The target is Swi5-dependent recombination DNA repair protein 1 homolog, from Daphnia.

Target sequence: MENSMEQIIKRIKEKEEILRKLKMVKLHRAKHNTTELENLIKEWLGVCQQTLQDLEQKLKDQSSDSADIGIPKILEHLNIEPELVGYSIEDEMFTN

Starting binder sequence: SELEEELEEIREEKKEVKESAEEIKEYRKIFLKILGLLIEAIEESGDDDEESKEKVKKRSKKGAELLSDAIQEISEELDSLIKILEN

This is the structural model for those sequences.
Amino acid sequence: MENSMEQIIKRIKEKEEILRKLKMVKLHRAKHNTTELENLIKEWLGVCQQTLQDLEQKLKDQSSDSADIGIPKILEHLNIEPELVGYSIEDEMFTN
Amino acid sequence: SELEEELEEIREEKKEVKESAEEIKEYRKIFLKILGLLIEAIEESGDDDEESKEKVKKRSKKGAELLSDAIQEISEELDSLIKILEN
Repeated sequence: MENSMEQIIKRIKEKEEILRKLKMVKLHRAKHNTTELENLIKEWLGVCQQTLQDLEQKLKDQSSDSADIGIPKILEHLNIEPELVGYSIEDEMFTN
Repeated sequence: SELEEELEEIREEKKEVKESAEEIKEYRKIFLKILGLLIEAIEESGDDDEESKEKVKKRSKKGAELLSDAIQEISEELDSLIKILEN
């Protein structure tokens, strides 16, 4: 049988280990914020939208029939759902 | 127990980060398709404007690398935390 002193020491060490683990979780939460990740994704979406607008303009500059060129046609050609880039076909604009 | 509650919350956070990683992969595919066409359009115009080409290359590297690096860093830290909490 373990003596009473050894049981007490064992409990103290177990509590110290639990506190160490909870401190590490607390440090992680202070360091990372899922809102920052959401903001980065939103910025990336904006970059995609700007690049798509630049492409539209470049294609219109190169074509003698610019009326057939537009973001919906580019998305259709690339097989990209308009919702994935925040484009509304009904409103003919980005809606984010 | 309190420790078990924190472990489950960390596992749920890892699942959310994994879902974000899949979303970012989809945006990367979309961006690369759009970027490829823009580069082709610039080359077909005979425009040798190096500033325009460098701007396009910068967009390709900046967005994708920043997001990929952030996701990987957070995911690795969550894996480490789960291992520590389980032991």

All structures and outcomes described here were computed, not measured, with the effect of each substitution judged from a prediction of the complex.

## Step 1: Positions 6, 34 and 77

Glu6→Asp + Ile34→Ala + Glu77→Thr shortened two side chains in the binder's first helix and one in its second. The starting design had no reliable placement on the target, so the old residues had no known partners. The variant ranked worse. It too lacked a dependable pose, leaving no contacts to explain the decline.

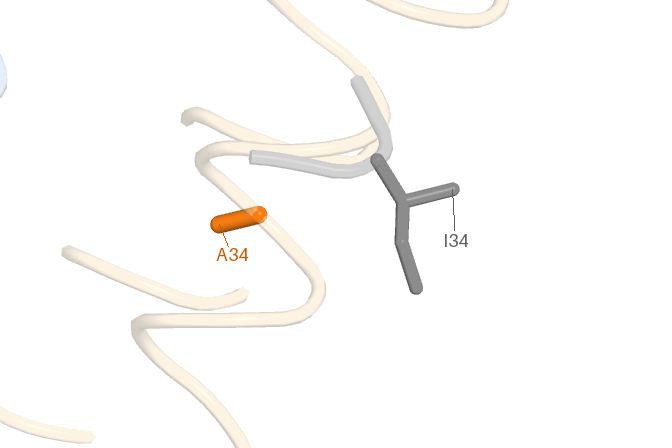
Ile34→Ala, with the old binder laid onto the new pose and no target residue close enough to draw; close-ups show old side chains in gray, new ones in orange and target residues in blue. In every panel, a dashed line is a polar contact in that particular model; the text goes by what most predictions agree on, which may be fewer bonds.

## Step 2: Positions 33, 71 and 77

Lys33→Glu + Ile71→Leu + Glu77→Gln, again made on the unplaced starting design, reversed a charge in the first helix and, in the second, moved a side-chain branch and removed a charge. This combination also ranked worse. The binder's position stayed uncertain, and no single substitution could be blamed.

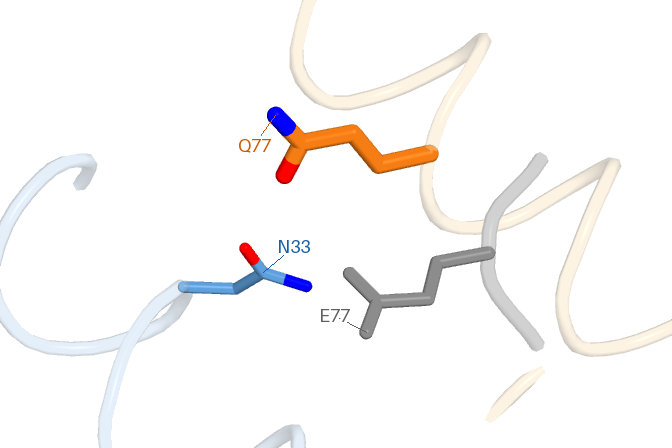
Glu77→Gln and target Asn33, with the old binder laid onto the new pose.

## Step 3: Positions 13, 34 and 37

Glu13→Leu + Ile34→Gln + Leu37→Val redistributed hydrophobic surface along the first helix, where no contacts had been established. The result ranked worse than the start. No credible pose emerged to show why, and the starting design remained the current lead.

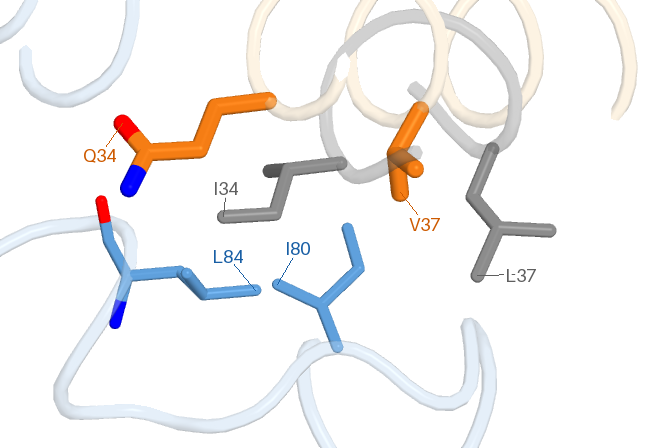
Ile34→Gln + Leu37→Val and target Ile80 and Leu84, with the old binder laid onto the new pose.

## Step 4: Positions 33, 38 and 84

Lys33→Glu + Leu38→Val + Ile84→Leu paired the earlier charge reversal with a conservative hydrophobic exchange in each helix, all at sites without known partners. The design ranked worse and still could not be placed. Valine is shorter than leucine and less suited to helices, but that was only one possible cost.

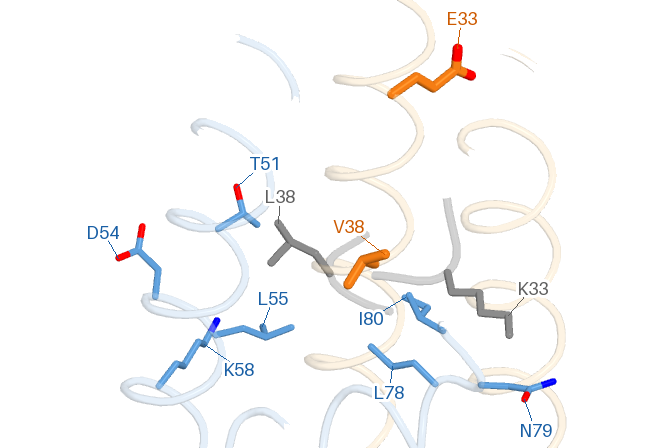
Leu38→Val + Lys33→Glu with target Thr51, Asp54, Leu55, Lys58, Leu78, Asn79 and Ile80.

## Step 5: Positions 9 and 45

Glu9→Met + Ser45→Trp put large, mostly nonpolar side chains at two polar sites of the first helix, neither with assigned contacts. The ranking was essentially unchanged. Added hydrophobic area did not settle the binder onto the target, and the pair was set aside.

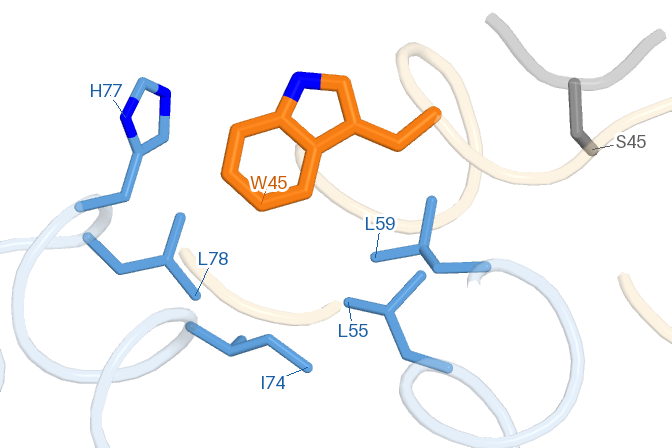
Ser45→Trp and target Leu55, Leu59, Ile74, His77 and Leu78, with the old binder laid onto the new pose.

## Step 6: Positions 56, 67 and 71

Val56→Ile + Leu67→Val + Ile71→Leu reshaped three aliphatic side chains in the second helix of the still unplaced binder. The variant ranked far better and became the current lead.

A well-defined complex now appeared. Binder Ile56 lay against target Asp54 and Lys58, Val67 against target Glu43 and Trp44, and Leu71 against target Leu40. Charged side chains have hydrocarbon stems that can serve as packing surfaces. Since the substitutions barely altered polarity, a closer match of shape was the likely cause. None could be credited alone, and Ile71→Leu had not rescued the combination in step 2.

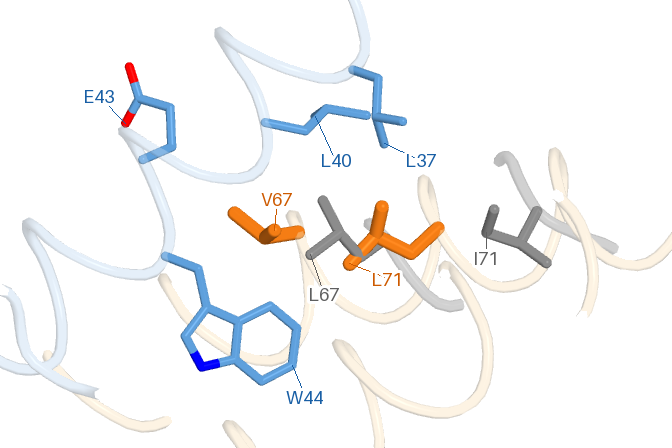
Leu67→Val + Ile71→Leu and target Leu37, Leu40, Glu43 and Trp44, with the old binder laid onto the new pose.

## Step 7: Position 47

Asp47→Ser changed the loop between the binder's helices, where the aspartate had rested against target Lys58 and formed a salt bridge with it. This single substitution ranked far worse.

Ser47 held no consistent contact, and the pose shifted. At the distant N-terminus, binder Glu2 lost its salt bridge to target Lys15, Leu7 left target Ile18 and Glu9 left target Leu22. Binder Glu2 and Leu3 instead met target Leu22, with Leu3 also touching Lys21. The loop's charge pair probably helped hold the whole binder in register, a job that neutral serine could not do.

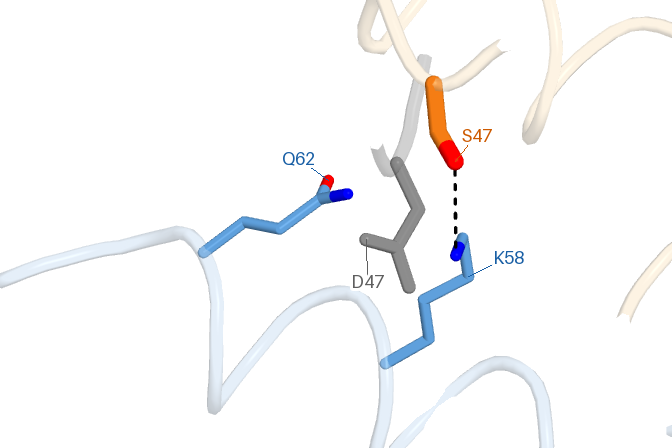
Asp47→Ser with target Lys58 and Gln62.

## Step 8: Positions 47 and 52

Asp47→Glu + Ser52→Lys altered two binder partners of target Lys58: the salt-bridging aspartate and a second-helix serine that hydrogen-bonded to it. The pair ranked far worse than the current lead, and the complex lost its defined pose.

Keeping a negative charge at position 47 was not enough in this combination. The longer glutamate may have misplaced its carboxylate, or the new lysine may have repelled target Lys58.

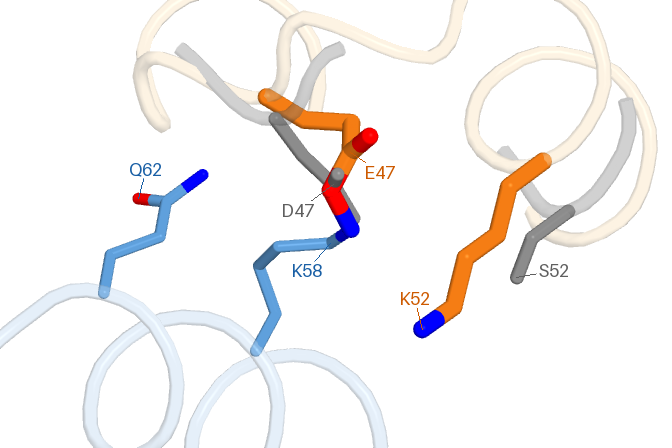
Asp47→Glu + Ser52→Lys with target Lys58 and Gln62.

## Step 9: Positions 2, 31 and 52

Glu2→Ser + Phe31→Val + Ser52→Gly trimmed three binder side chains. Glu2 had paired with target Lys15, Phe31 in the first helix had packed against target Trp44 and Cys48, and Ser52 had hydrogen-bonded to target Lys58. The trimmed design ranked worse.

Ser2 only grazed Lys15, Val31 kept Trp44 but not Cys48, and Gly52 had no lasting partner. Elsewhere, binder Ile56 and Ala64 gained contacts with target Thr51 and Trp44, respectively, while binder Leu35, Ile42 and Val67 lost theirs with target Val47, Leu55 and Glu43. Weaker polar pairing and less complete packing could both have contributed.

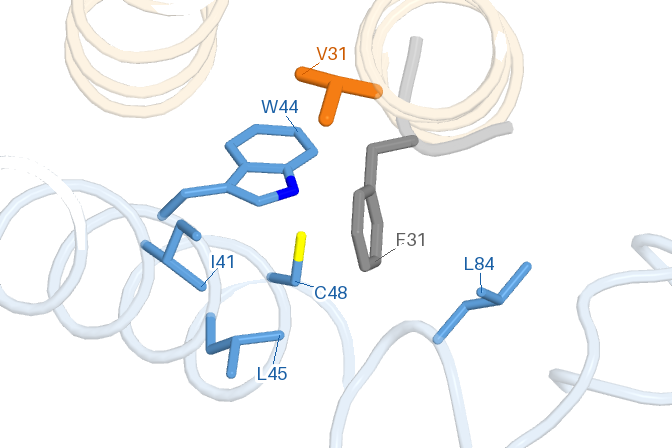
Phe31→Val with target Ile41, Trp44, Leu45, Cys48 and Leu84.

## Step 10: Positions 7 and 85

Leu7→Val + Leu85→Trp changed leucines near the binder's two termini. Leu7 had touched target Ile18, and Leu85 target Lys21 and Val25. The outcome ranked far worse.

Val7 made no sustained contact, and Trp85 merely brushed target Leu22. Binder Glu2, Leu3 and Glu13 also lost their links to target Lys15, Ile18 and Val25, respectively. This end of the interface seemed sensitive to size: valine may have fallen short, while tryptophan may have been too broad to sit where leucine had.

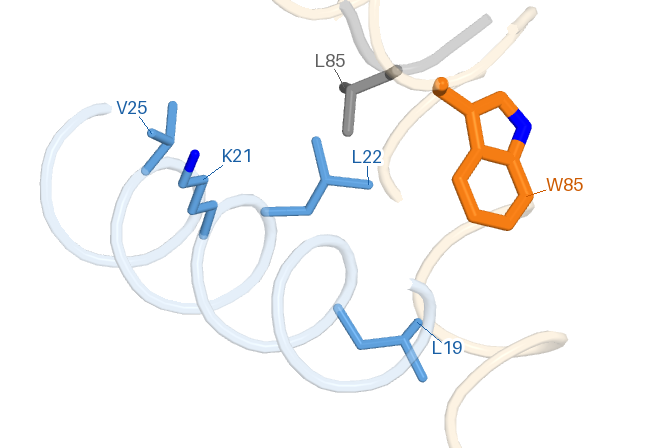
Leu85→Trp with target Leu19, Lys21, Leu22 and Val25.

## Step 11: Positions 31 and 34

Phe31→Asn + Ile34→Asn placed amides on neighboring turns of the first helix. Binder Phe31 had covered target Trp44 and Cys48, and Ile34 had nestled against target Ile80, Leu84 and Val85. The variant ranked far worse and had no trustworthy pose.

These largely nonpolar target surfaces offer an amide few hydrogen bonds to replace those it makes with water. Loss of hydrophobic packing was the probable cause, though the share of each position was unknown.

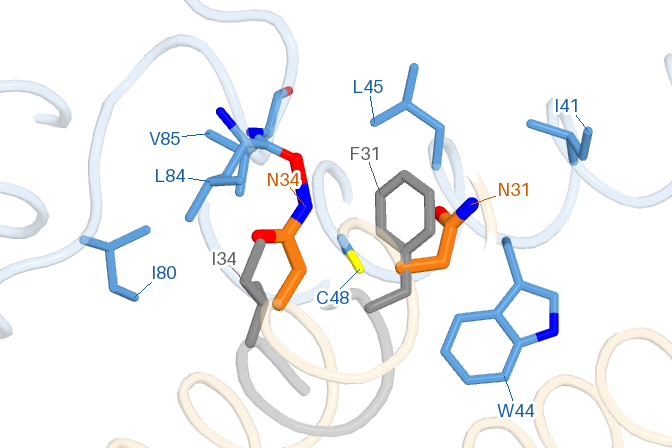
Ile34→Asn + Phe31→Asn with target Ile41, Trp44, Leu45, Cys48, Ile80, Leu84 and Val85.

## Step 12: Position 27

Tyr27→Arg replaced a first-helix aromatic residue that had leaned on target Ile41. It ranked better and was carried into the current lead.

Arg27 kept the Ile41 contact, presumably through its hydrocarbon stem, and binder Arg59 newly touched target Gln50. The ring was evidently dispensable. The arginine formed no salt bridge with the target, however, and the contacts did not clearly explain the gain.

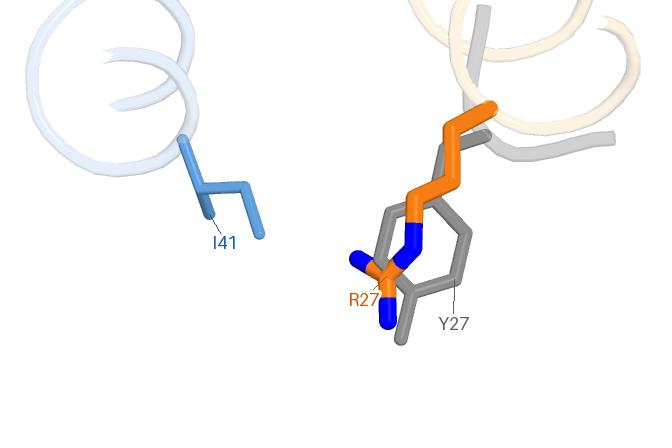
Tyr27→Arg with target Ile41.

## Step 13: Positions 7 and 34

Leu7→Phe + Ile34→Tyr introduced rings where binder Leu7 had met target Ile18 and Ile34 had met target Ile80, Leu84 and Val85. This design ranked far worse, and its placement became unreliable.

Crowding at either site was plausible, as was burial of the tyrosine hydroxyl. Both smaller and larger residues had now accompanied declines at each position. That suggested a need for medium-sized aliphatic side chains, although neither position had been changed alone.

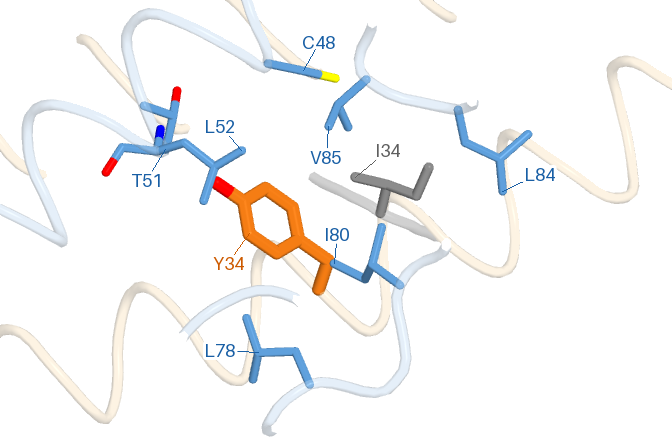
Ile34→Tyr and target Cys48, Thr51, Leu52, Leu78, Ile80, Leu84 and Val85, with the variant laid onto the earlier design's pose.

## Step 14: Positions 10 and 37

Ile10→Leu + Leu37→Lys changed two first-helix residues. Binder Ile10 had contacted target Ile18 and Leu22, and binder Leu37 had contacted Ile80 in a target loop. Together they ranked better, giving a new current lead.

Leu10 retained both partners and also reached target Lys21. Lys37 still lay against Ile80 and added hydrogen bonds to the backbone of target Leu78 and Asn79. Lysine seemed well suited to this loop, since its stem can pack while its amino group reaches exposed carbonyl oxygens. Either substitution, or both, could have produced the gain.

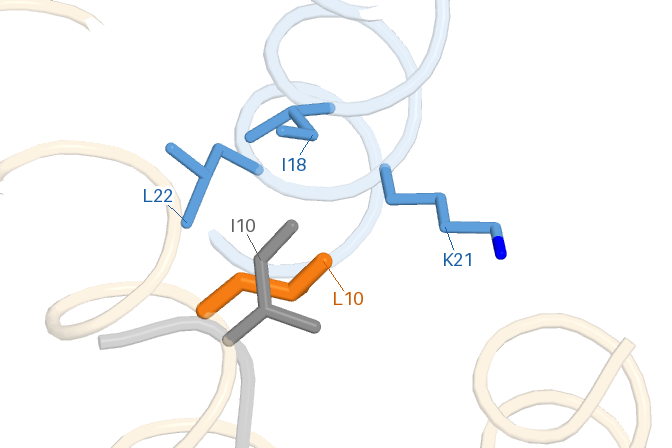
Ile10→Leu with target Ile18, Lys21 and Leu22.

## Step 15: Positions 66 and 74

Leu66→Ser + Ile74→Leu fell in the second helix, where binder Leu66 had no regular target partner and Ile74 touched target His32. The variant ranked about level with the current lead and was not adopted. Ser66 likewise stayed clear of the target, and Leu74 kept His32, so the preserved contacts probably accounted for the neutral result.

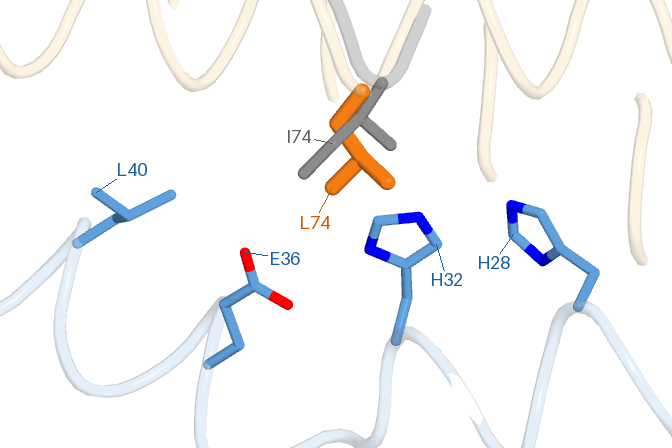
Ile74→Leu with target His28, His32, Glu36 and Leu40.

## Step 16: Position 82

Ile82→Ala shortened a second-helix side chain that had no persistent contact with the target. The ranking hardly moved, and the current lead stood. Ala82 also made no such contact, consistent with a position outside the interface.

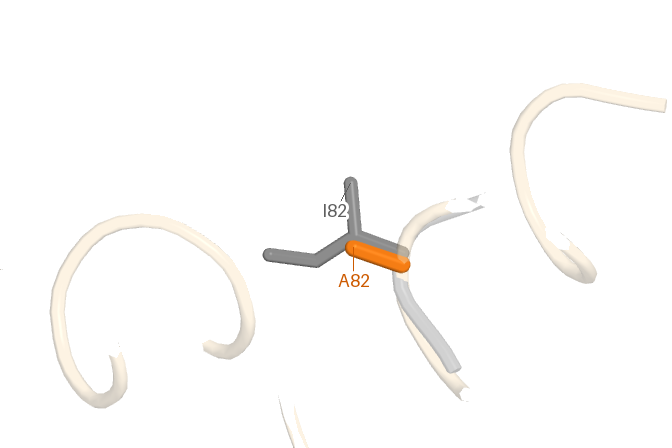
Ile82→Ala, with no target residue close enough to draw.

## What the predictions favored

The best design came from step 14 and ranked far better than the start, with a confidently predicted interface. It carried Ile10→Leu + Tyr27→Arg + Leu37→Lys + Val56→Ile + Leu67→Val + Ile71→Leu.

Final binder sequence: SELEEELEELREEKKEVKESAEEIKERRKIFLKILGKLIEAIEESGDDDEESKEKIKKRSKKGAELVSDALQEISEELDSLIKILEN

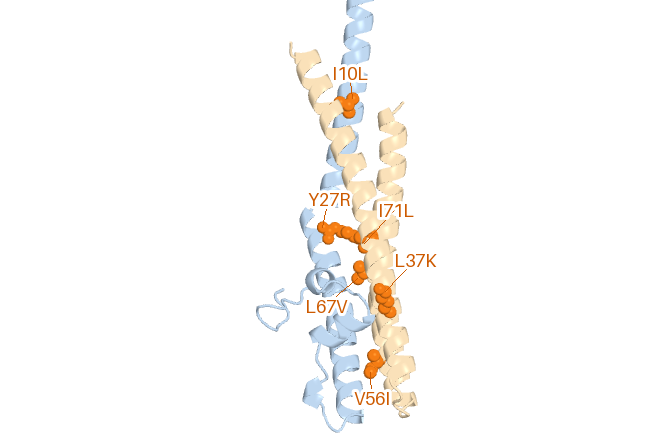
The final complex, with the target pale blue, the binder pale orange and side chains that differ from the start as orange spheres.

The predictions favored closely fitted hydrophobic side chains along both binder helices. Phe31 covered target Trp44 and Cys48, Ile34 met target Ile80, Leu84 and Val85, and Leu38 met target Cys48, Thr51 and Leu52. Aliphatic residues at binder positions 56, 67 and 71 followed the target helix from Lys58 back to Leu40. Leucines at binder positions 7, 10 and 85 suited the target surface formed by Ile18, Lys21, Leu22 and Val25.

Polar contacts complemented this packing. The clearest preference was for binder Asp47 opposite target Lys58, which Ser52 also engaged. The favored design also had Glu2 paired with target Lys15, Lys37 reaching the target's loop backbone, and Arg27 against target Ile41. Binder positions 66, 74 and 82 tolerated the substitutions tried.

Above all, the predictions argued against removing the charge at binder position 47. On the weaker evidence of combined substitutions, they also disfavored lysine or glycine at 52, small or polar residues at 31 and 34, valine at 7, and bulky rings at 7, 34 and 85.